The starting design is a nanobody set against a phasin family protein from Pseudomonadota, possibly a single domain of it. Structures and effects here come from prediction, not measurement, and may not reflect real binding.

Target sequence: MVERVVGPIGGYYIASYACAMGEFGRQFLGFAKVCAAKPQDYWKAQAFAECSTTELLDSAETALECAERVARSHIAQMKPVR

Starting nanobody: EVQLVESGGGLVQTGGSLRLSCTASGSLSIFEFMGWYRQVPGTQYELVAGINSRGTPVYEDSVKGRFTISRDNAKNTLYLQMNSLKPEDTGMYYCAGLDKRRRSLSWGQGTQVTVSS

Predicted complex (target, then binder):
């Protein structure tokens, strides 16, 4: 799994994407978008915030989780939607 | 497919400076994120610095205050200014971009940076 949508979290949705860096796909970078509406997918998401992992992870799933953690941190600093 | 070509690497002494360039064969506007990554062979890649579509930079802790990422959209070029270089900065430096049209990461062939003591 290299992308997913999770939520709602605090009234927002998170679209995440992971991609391999380097040969053989052993290091992954994660990206996330914080959205007010449930997006169809990562690429079509209209984001309030765009996040990336600063470390490379050893699986796509871990990269998604890490990117989502960064996105949740952004949501925690945003005004809650009720 | 947009090509990325790195340049500006070389041999430099501890305390020296280098400026890396990454020139794209097309517009940088197709990239949601661009970054500089480095690797010493046999080790993992690490993000050195990145810049998102809104121009917000991010830096690895070990390079904060020494390195500056920037881009020139008119020249389709991403830069990494590296000051106060240390032997630990030695590695192959790669430019990469998250291409929103192709929905994939594009990256170049790398430029070698060697910092001698």
């Amino acid at each position: 799994m290299v992308e997913r949508v999770v939520g709602p979290i605090g009234g927002y949705y998170i679209a995440s994407y992971a991609c391999a860096m380097g040969e053989f796909g052993r290091q992954f970078l994660g990206f996330a978008k914080v959205c007010a509406a449930k997006p169809q997918d990562y690429w079509k998401a209209q984001a309030f915030a765009e996040c990336s992992t600063t470390e490379l992870l050893d699986s796509a799933e871990t990269a998604l989780e890490c990117a989502e953690r960064v996105a949740r941190s952004h949501i925690a600093q945003m005004k809650p939607v009720r | 497919e947009v090509q990325l070509v790195e340049s500006g690497g070389g041999l430099v002494q501890t305390g020296g400076s280098l400026r890396l360039s990454c020139t794209a064969s097309g517009s940088l506007s197709i990239f949601e994120f661009m970054g500089w990554y480095r690797q010493v062979p046999g080790t993992q890649y690490e993000l050195v610095a990145g810049i998102n579509s809104r121009g917000t930079p991010v830096y690895e802790d070990s390079v904060k205050g020494r390195f500056t990422i920037s881009r020139d959209n008119a020249k389709n070029t991403l830069y990494l200014q590296m000051n106060s270089l240390k032997p630990e900065d030695t590695g192959m430096y790669y430019c990469a971009g998250l291409d929103k049209r192709r929905r994939s990461l594009s990256w170049g062939q790398g430029t070698q940076v060697t910092v001698s003591s």

Numbering runs sequentially along each chain, not by an antibody scheme. The binder's CDR3 lies across the target's strands and a helix: Leu98 nestles among target Tyr17, Phe31, Tyr42 and Trp43, while Lys100 and Arg103 also lean on that tryptophan. In CDR1, Glu32 forms a salt bridge with target Lys33. CDR2 supplies hydrogen bonds, and framework residues Tyr37, Tyr45 and Trp107 gather around target Met21.

Every mutation is made in the binder and judged against the working design, the best so far.

## Design 1

Q: Do Arg54Met and Lys100Phe reduce binding to the target?

A: Yes, predicted binding falls sharply, and no reliable pose emerges. Methionine cannot reproduce the hydrogen bonds from CDR2's Arg54 to the backbone of target Ala47 and Phe48. Both mutations also remove positive charge, so either could be responsible.

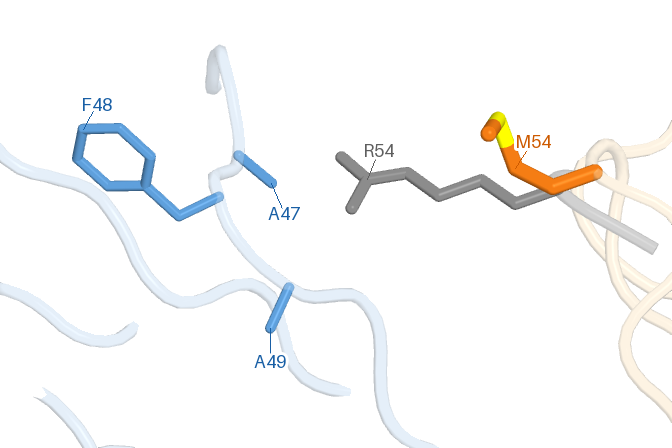
Arg54Met, overlaid on the earlier pose near target Ala47 and Phe48, with the old side chain gray, the new one orange and target residues blue. The close-ups each come from a single predicted structure, whose polar contacts are dashed; the text follows the consensus of the predictions, so the two can differ.

## Design 2

Q: Does the Arg54Trp, Lys100Val, Arg103Phe variant hold the target more tightly?

A: Seemingly not; its predicted grip loosens greatly, leaving its placement uncertain. Three flexible, charged side chains become hydrophobic, which may suit the polar backbone and helix edge poorly.

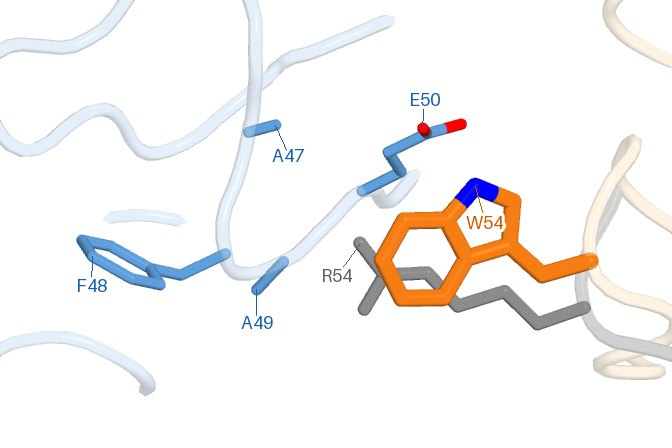
Arg54Trp beside target Ala47, Phe48 and Glu50.

## Design 3

Q: Verdict on Arg103Glu with Leu105Phe?

A: Detrimental, by prediction. Glu103 keeps arginine's backbone hydrogen bond to target Tyr17 and its contact with Trp43. Phe105 reaches beyond target Cys19 to Met21, Leu29 and Phe31, but binder Tyr45 loses Met21. The ring may be crowding the framework.

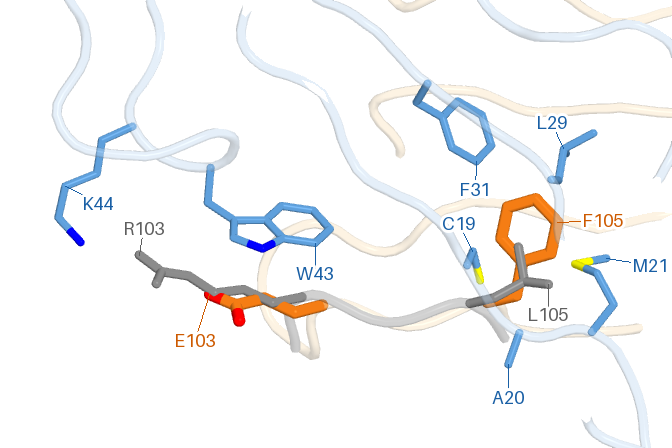
Leu105Phe and Arg103Glu near target Cys19, Met21 and Trp43.

## Design 4

Q: True or false: Arg103Asn with Leu105Tyr would outperform the working design.

A: False, it is expected to bind far less well. Asn103 still touches target Trp43 but loses the bond to Tyr17. Tyr105 spreads onto target Met21 and Phe31, while binder Tyr45 loses its packing against Met21 and Gln27.

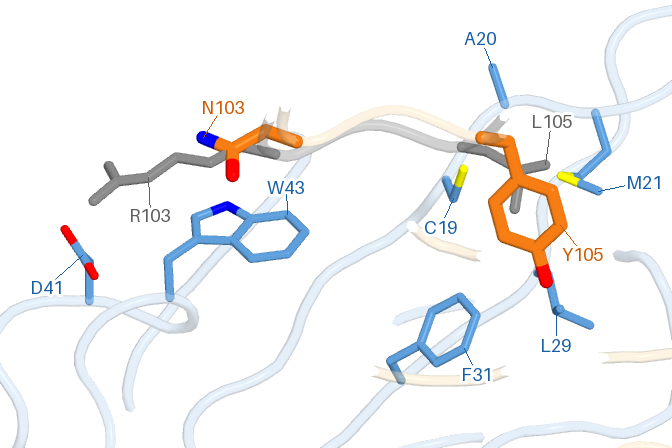
Leu105Tyr and Arg103Asn near target Met21, Phe31 and Trp43.

## Design 5

Q: Is it correct that Glu32Leu, Asp99Leu and Arg101Ala together improve binding?

A: Incorrect; the modelled variant underperforms. Leu32 gains contact with target Phe31 but gives up the salt bridge to Lys33 and a hydrogen bond to Tyr42, and the pose shifts. CDR3's Leu99 and Ala101 only graze target Trp43, offering little in return.

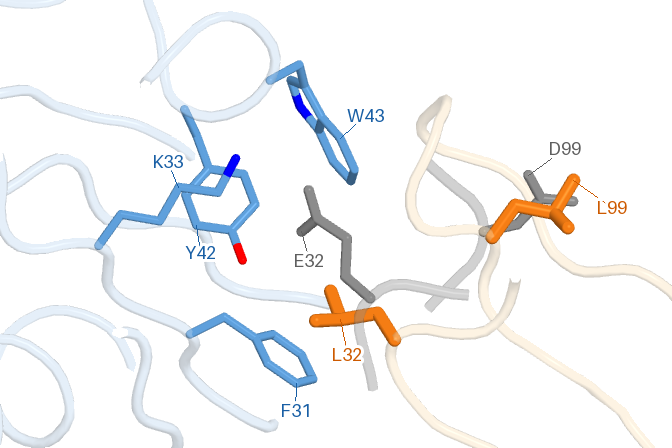
Glu32Leu and Asp99Leu near target Phe31, Lys33 and Trp43.

## Design 6

Q: Do Glu32Leu and Asp99Leu alone reduce binding?

A: Yes, predicted binding drops, and the pose changes. The loss therefore does not require Arg101Ala. Since position 99 hardly meets the target, the missing polar bonds of Glu32 are the likelier cause.

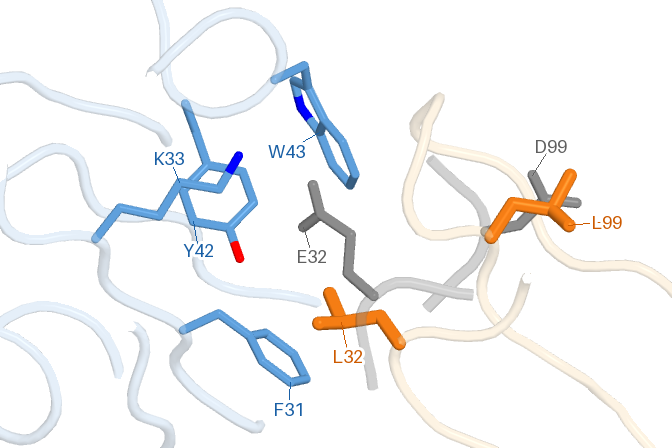
Glu32Leu and Asp99Leu near target Lys33, Tyr42 and Trp43.

## Design 7

Q: Does the Val58Tyr, Arg103Leu variant hold on more tightly?

A: Seemingly not; its computed grip is much weaker, with no dependable pose. CDR2's Val58 only brushes target Thr54, whereas Arg103 touches both Tyr17 and Trp43. Suspicion falls on Arg103Leu, though the added bulk at 58 could also matter.

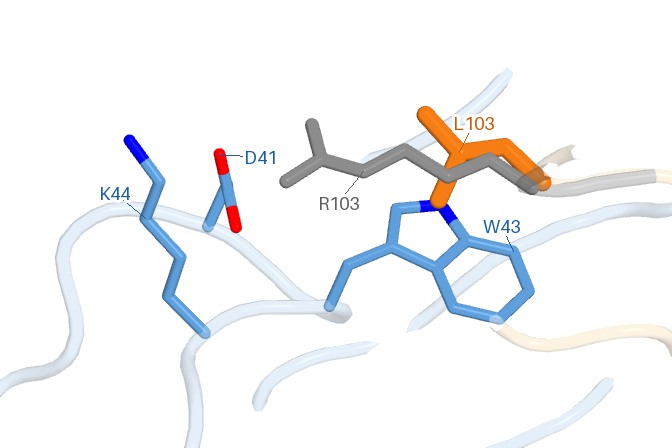
Arg103Leu near target Asp41, Trp43 and Lys44.

## Design 8

Q: Verdict on Phe33Tyr, Leu98Phe and Leu105Arg?

A: Detrimental in the model. Phe98 keeps target Trp43 and reaches Met1, but loses Tyr17, Phe31 and Tyr42, suggesting a poor fit in that aromatic cluster. Tyr33 trades target Ser52 for Cys19 and Met21, and Arg105 trades Cys19 for a bond to the Ala20 backbone. The pose shifts, and binder Glu32 loses its salt bridge.

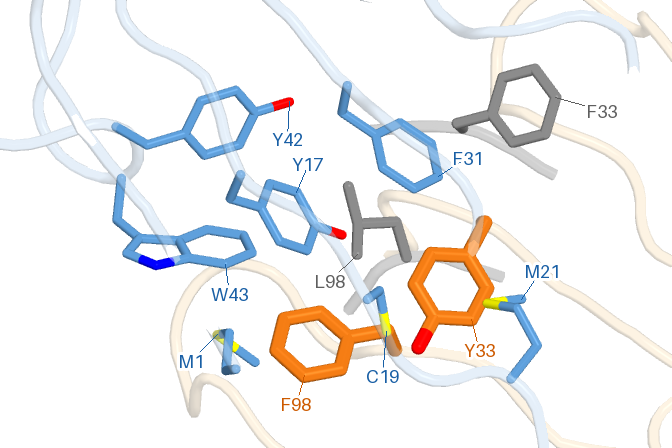
Leu98Phe and Phe33Tyr among target Tyr17, Phe31, Tyr42 and Trp43.

## Design 9

Q: True or false: Ile30Ser with Leu105Phe would outperform the working design.

A: False, it is predicted to underperform. Position 30 in CDR1 makes no lasting target contact with either side chain. Phe105 adds target Met21 and Leu29, but binder Tyr45 again loses Met21, and Arg103 loses its bond to Tyr17. A ring here seems to disturb its neighbors.

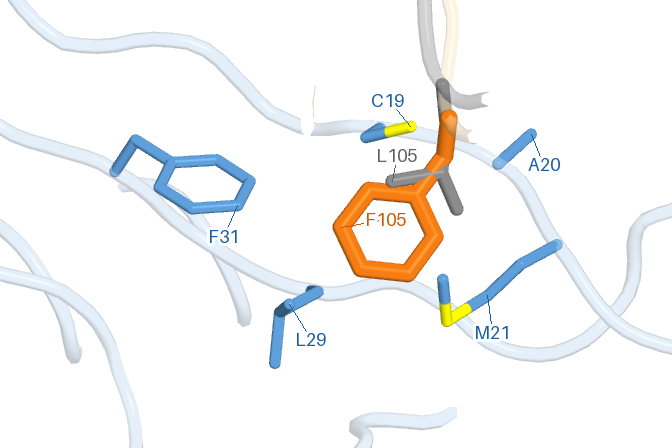
Leu105Phe beside target Cys19, Met21 and Leu29.

## Design 10

Q: Is it correct that Phe33Met, Leu98Phe and Lys100Asp together improve binding?

A: Incorrect; predicted binding is far poorer, and no pose is convincing. Residues touching target Phe31 and Trp43 change together, and the charge at 100 is reversed, so no single cause stands out.

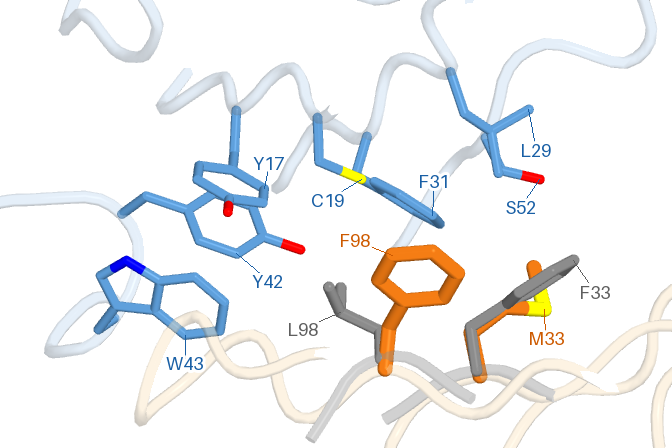
Leu98Phe and Phe33Met, overlaid on the earlier pose near target Phe31, Tyr42 and Trp43.

## Design 11

Q: Do Arg54Ile and Leu98Ile reduce binding?

A: Yes, the model predicts a reduction. Ile54 forfeits arginine's hydrogen bonds and finds no stable replacement. Ile98 retains target Phe31 and Trp43 but loses Tyr17 and Tyr42. Isoleucine branches closer to the backbone than leucine, so shape may matter here as much as hydrophobicity.

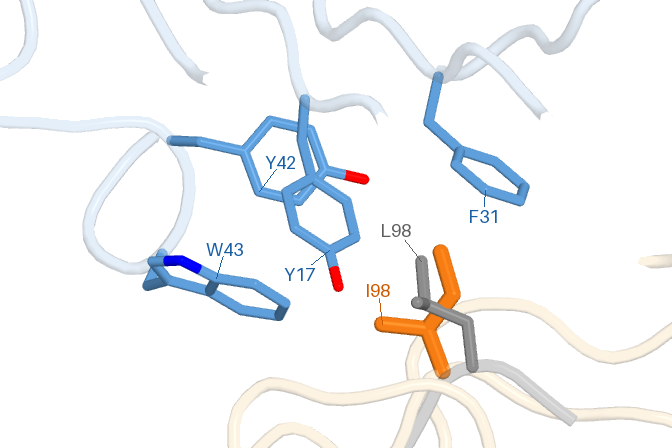
Leu98Ile among target Tyr17, Phe31, Tyr42 and Trp43.

## Design 12

Q: Does the Phe33Leu, Ser104Ile variant hold on more tightly?

A: Seemingly not; its predicted grip weakens greatly, and its position is unresolved. The ring that rests on target Phe31 and Ser52 is gone, and a branched hydrophobe replaces a serine that skims Tyr17 and Trp43. Either could spoil the fit.

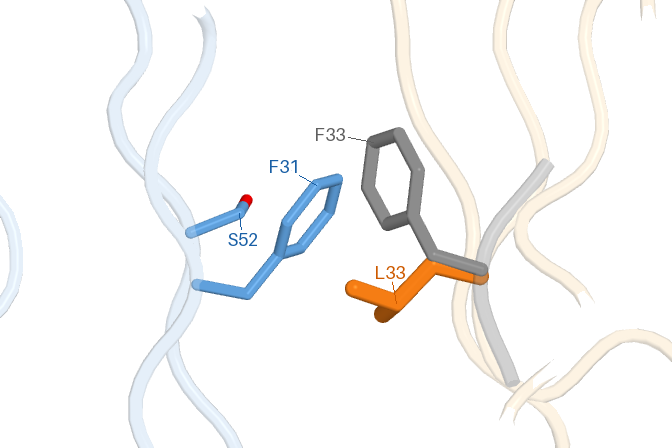
Phe33Leu, overlaid on the earlier pose beside target Phe31 and Ser52.

## Design 13

Q: Verdict on Ser53Gly with Arg103Leu?

A: Strongly detrimental, as computed. Gly53 loses serine's hydrogen bond to target Glu50, while Leu103 keeps the contacts with Tyr17 and Trp43. Some packing by binder Phe33, Tyr37 and Tyr45 also disappears. The contacts do not readily explain so large a fall.

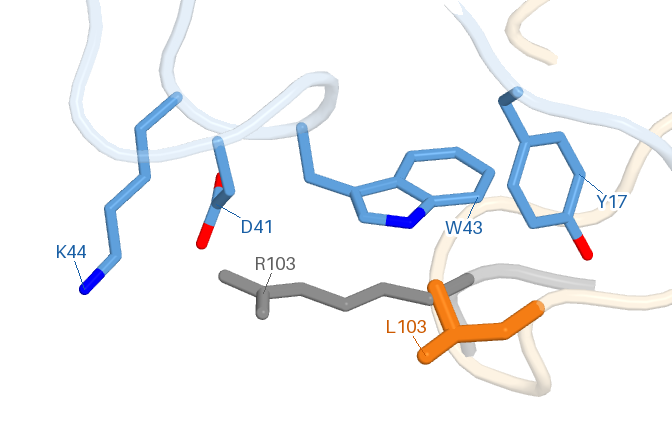
Arg103Leu near target Tyr17, Asp41 and Trp43.

## Design 14

Q: True or false: Ala96Met with Arg103Val would outperform the working design.

A: False, it is expected to fall far short, with no trustworthy pose. Ala96, at the base of CDR3, has no regular target contact, so enlarging it might disturb the loop itself. Valine lacks arginine's reach along target Trp43.

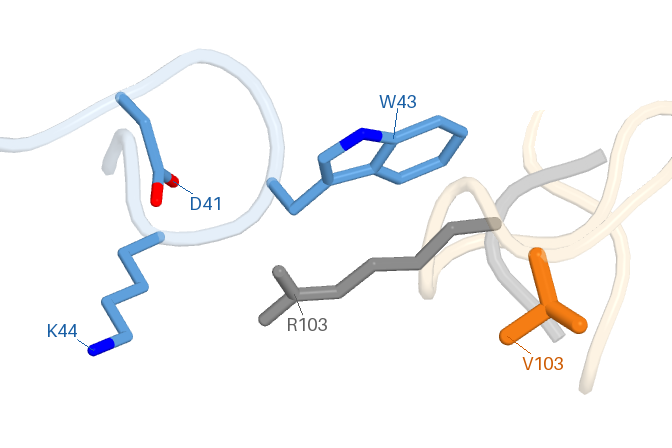
Arg103Val, overlaid on the earlier pose near target Asp41, Trp43 and Lys44.

## Design 15

Q: Is it correct that Phe33Leu, Arg103Gly and Ser104Val together improve binding?

A: Incorrect; predicted binding is much worse, and no clear pose forms. Glycine removes a side chain that lies against target Trp43 and may loosen CDR3. The hydrophobic replacements at 33 and 104 echo design 12 and could share the blame.

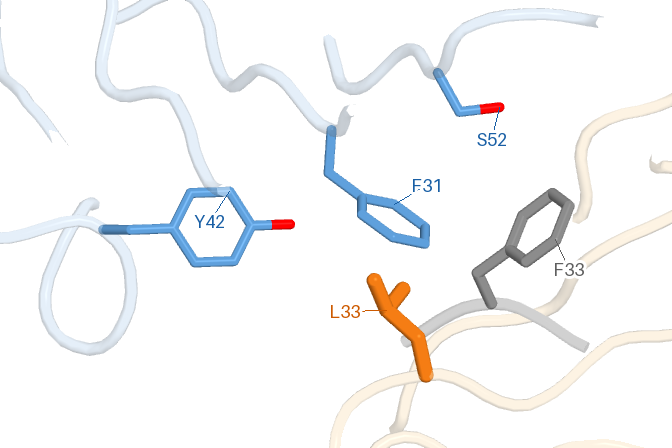
Phe33Leu near target Phe31, Tyr42 and Ser52.

## Design 16

Q: Do Ile30Ser and Lys100Arg reduce binding?

A: No, predicted binding increases, and this becomes the working design. Ser30 still makes no lasting contact. Position 100 stays long and positive, but where lysine rests on target Trp43, arginine sits near the like-charged Lys33. These contacts do not explain the gain, and neither mutation can be credited alone.

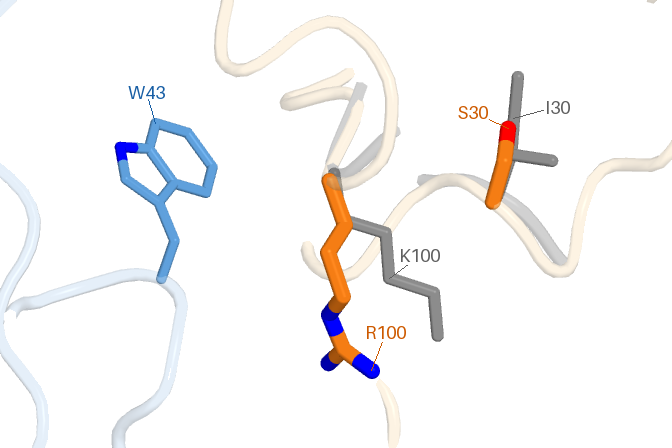
Lys100Arg and Ile30Ser, shown with target Trp43.

## Design 17

Q: Does adding Phe33Arg, Ser53Ala and Ser104Asn tighten the hold?

A: Seemingly yes; predicted binding improves, and all three are kept. Arg33 preserves contact with target Phe31 and adds a hydrogen bond to Ser52. Asn104 goes beyond serine's glancing contact, touching target Met1 and hydrogen bonding to Tyr17. Ala53 loses its bonds to target Glu50, but binder Asn52 picks one up. Binder Gln44 and Leu47 also gain bonds to the backbone of target Leu56 and Thr54, respectively. These new polar links plausibly outweigh those lost.

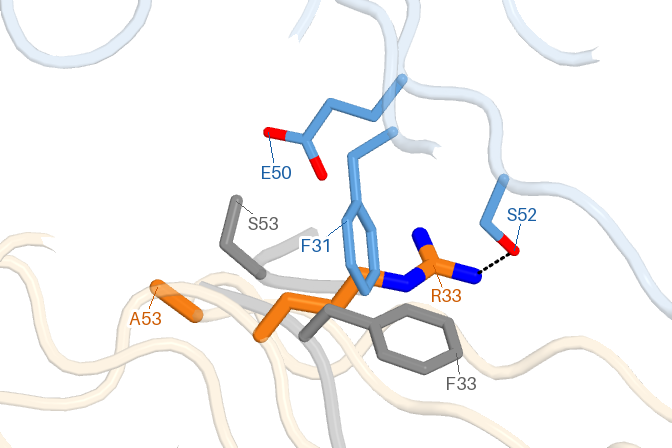
Phe33Arg and Ser53Ala near target Phe31, Glu50 and Ser52.

## What the target wants

The best design overall is design 17, carrying Ile30Ser, Phe33Arg, Ser53Ala, Lys100Arg and Ser104Asn. It is predicted to bind better than the start, with moderate confidence in its interface.

Final nanobody: EVQLVESGGGLVQTGGSLRLSCTASGSLSSFERMGWYRQVPGTQYELVAGINARGTPVYEDSVKGRFTISRDNAKNTLYLQMNSLKPEDTGMYYCAGLDRRRRNLSWGQGTQVTVSS

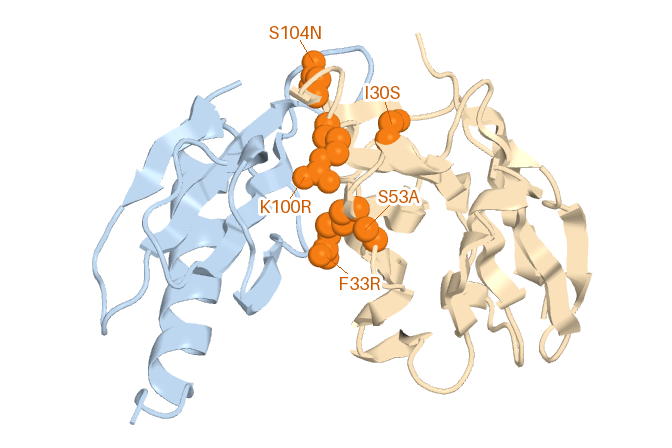
The final complex, with the target pale blue, the binder pale orange and side chains that differ from the start as orange spheres.

Because mutations always come in groups, the lessons for single positions are inferences. The predictions favor hydrophobic packing in two places: binder Leu98 in the target's Tyr17, Phe31, Tyr42 and Trp43 cluster, and binder Leu105, Tyr37, Tyr45 and Trp107 around target Met21.

Around these, they favor polar partners. Binder Glu32 pairs with target Lys33, and in the final model Arg54 pairs with target Glu50 and Arg103 with target Asp41. Binder Arg33 and Asn104 combine packing with hydrogen bonding, while position 100 does best long and positive.

The predictions argue against replacing Arg103 or Leu98, placing rings at 105, and putting hydrophobic side chains at 32, 54, 100 or 104. Every design that does so is expected to bind less well, even when the new side chain touches more of the target.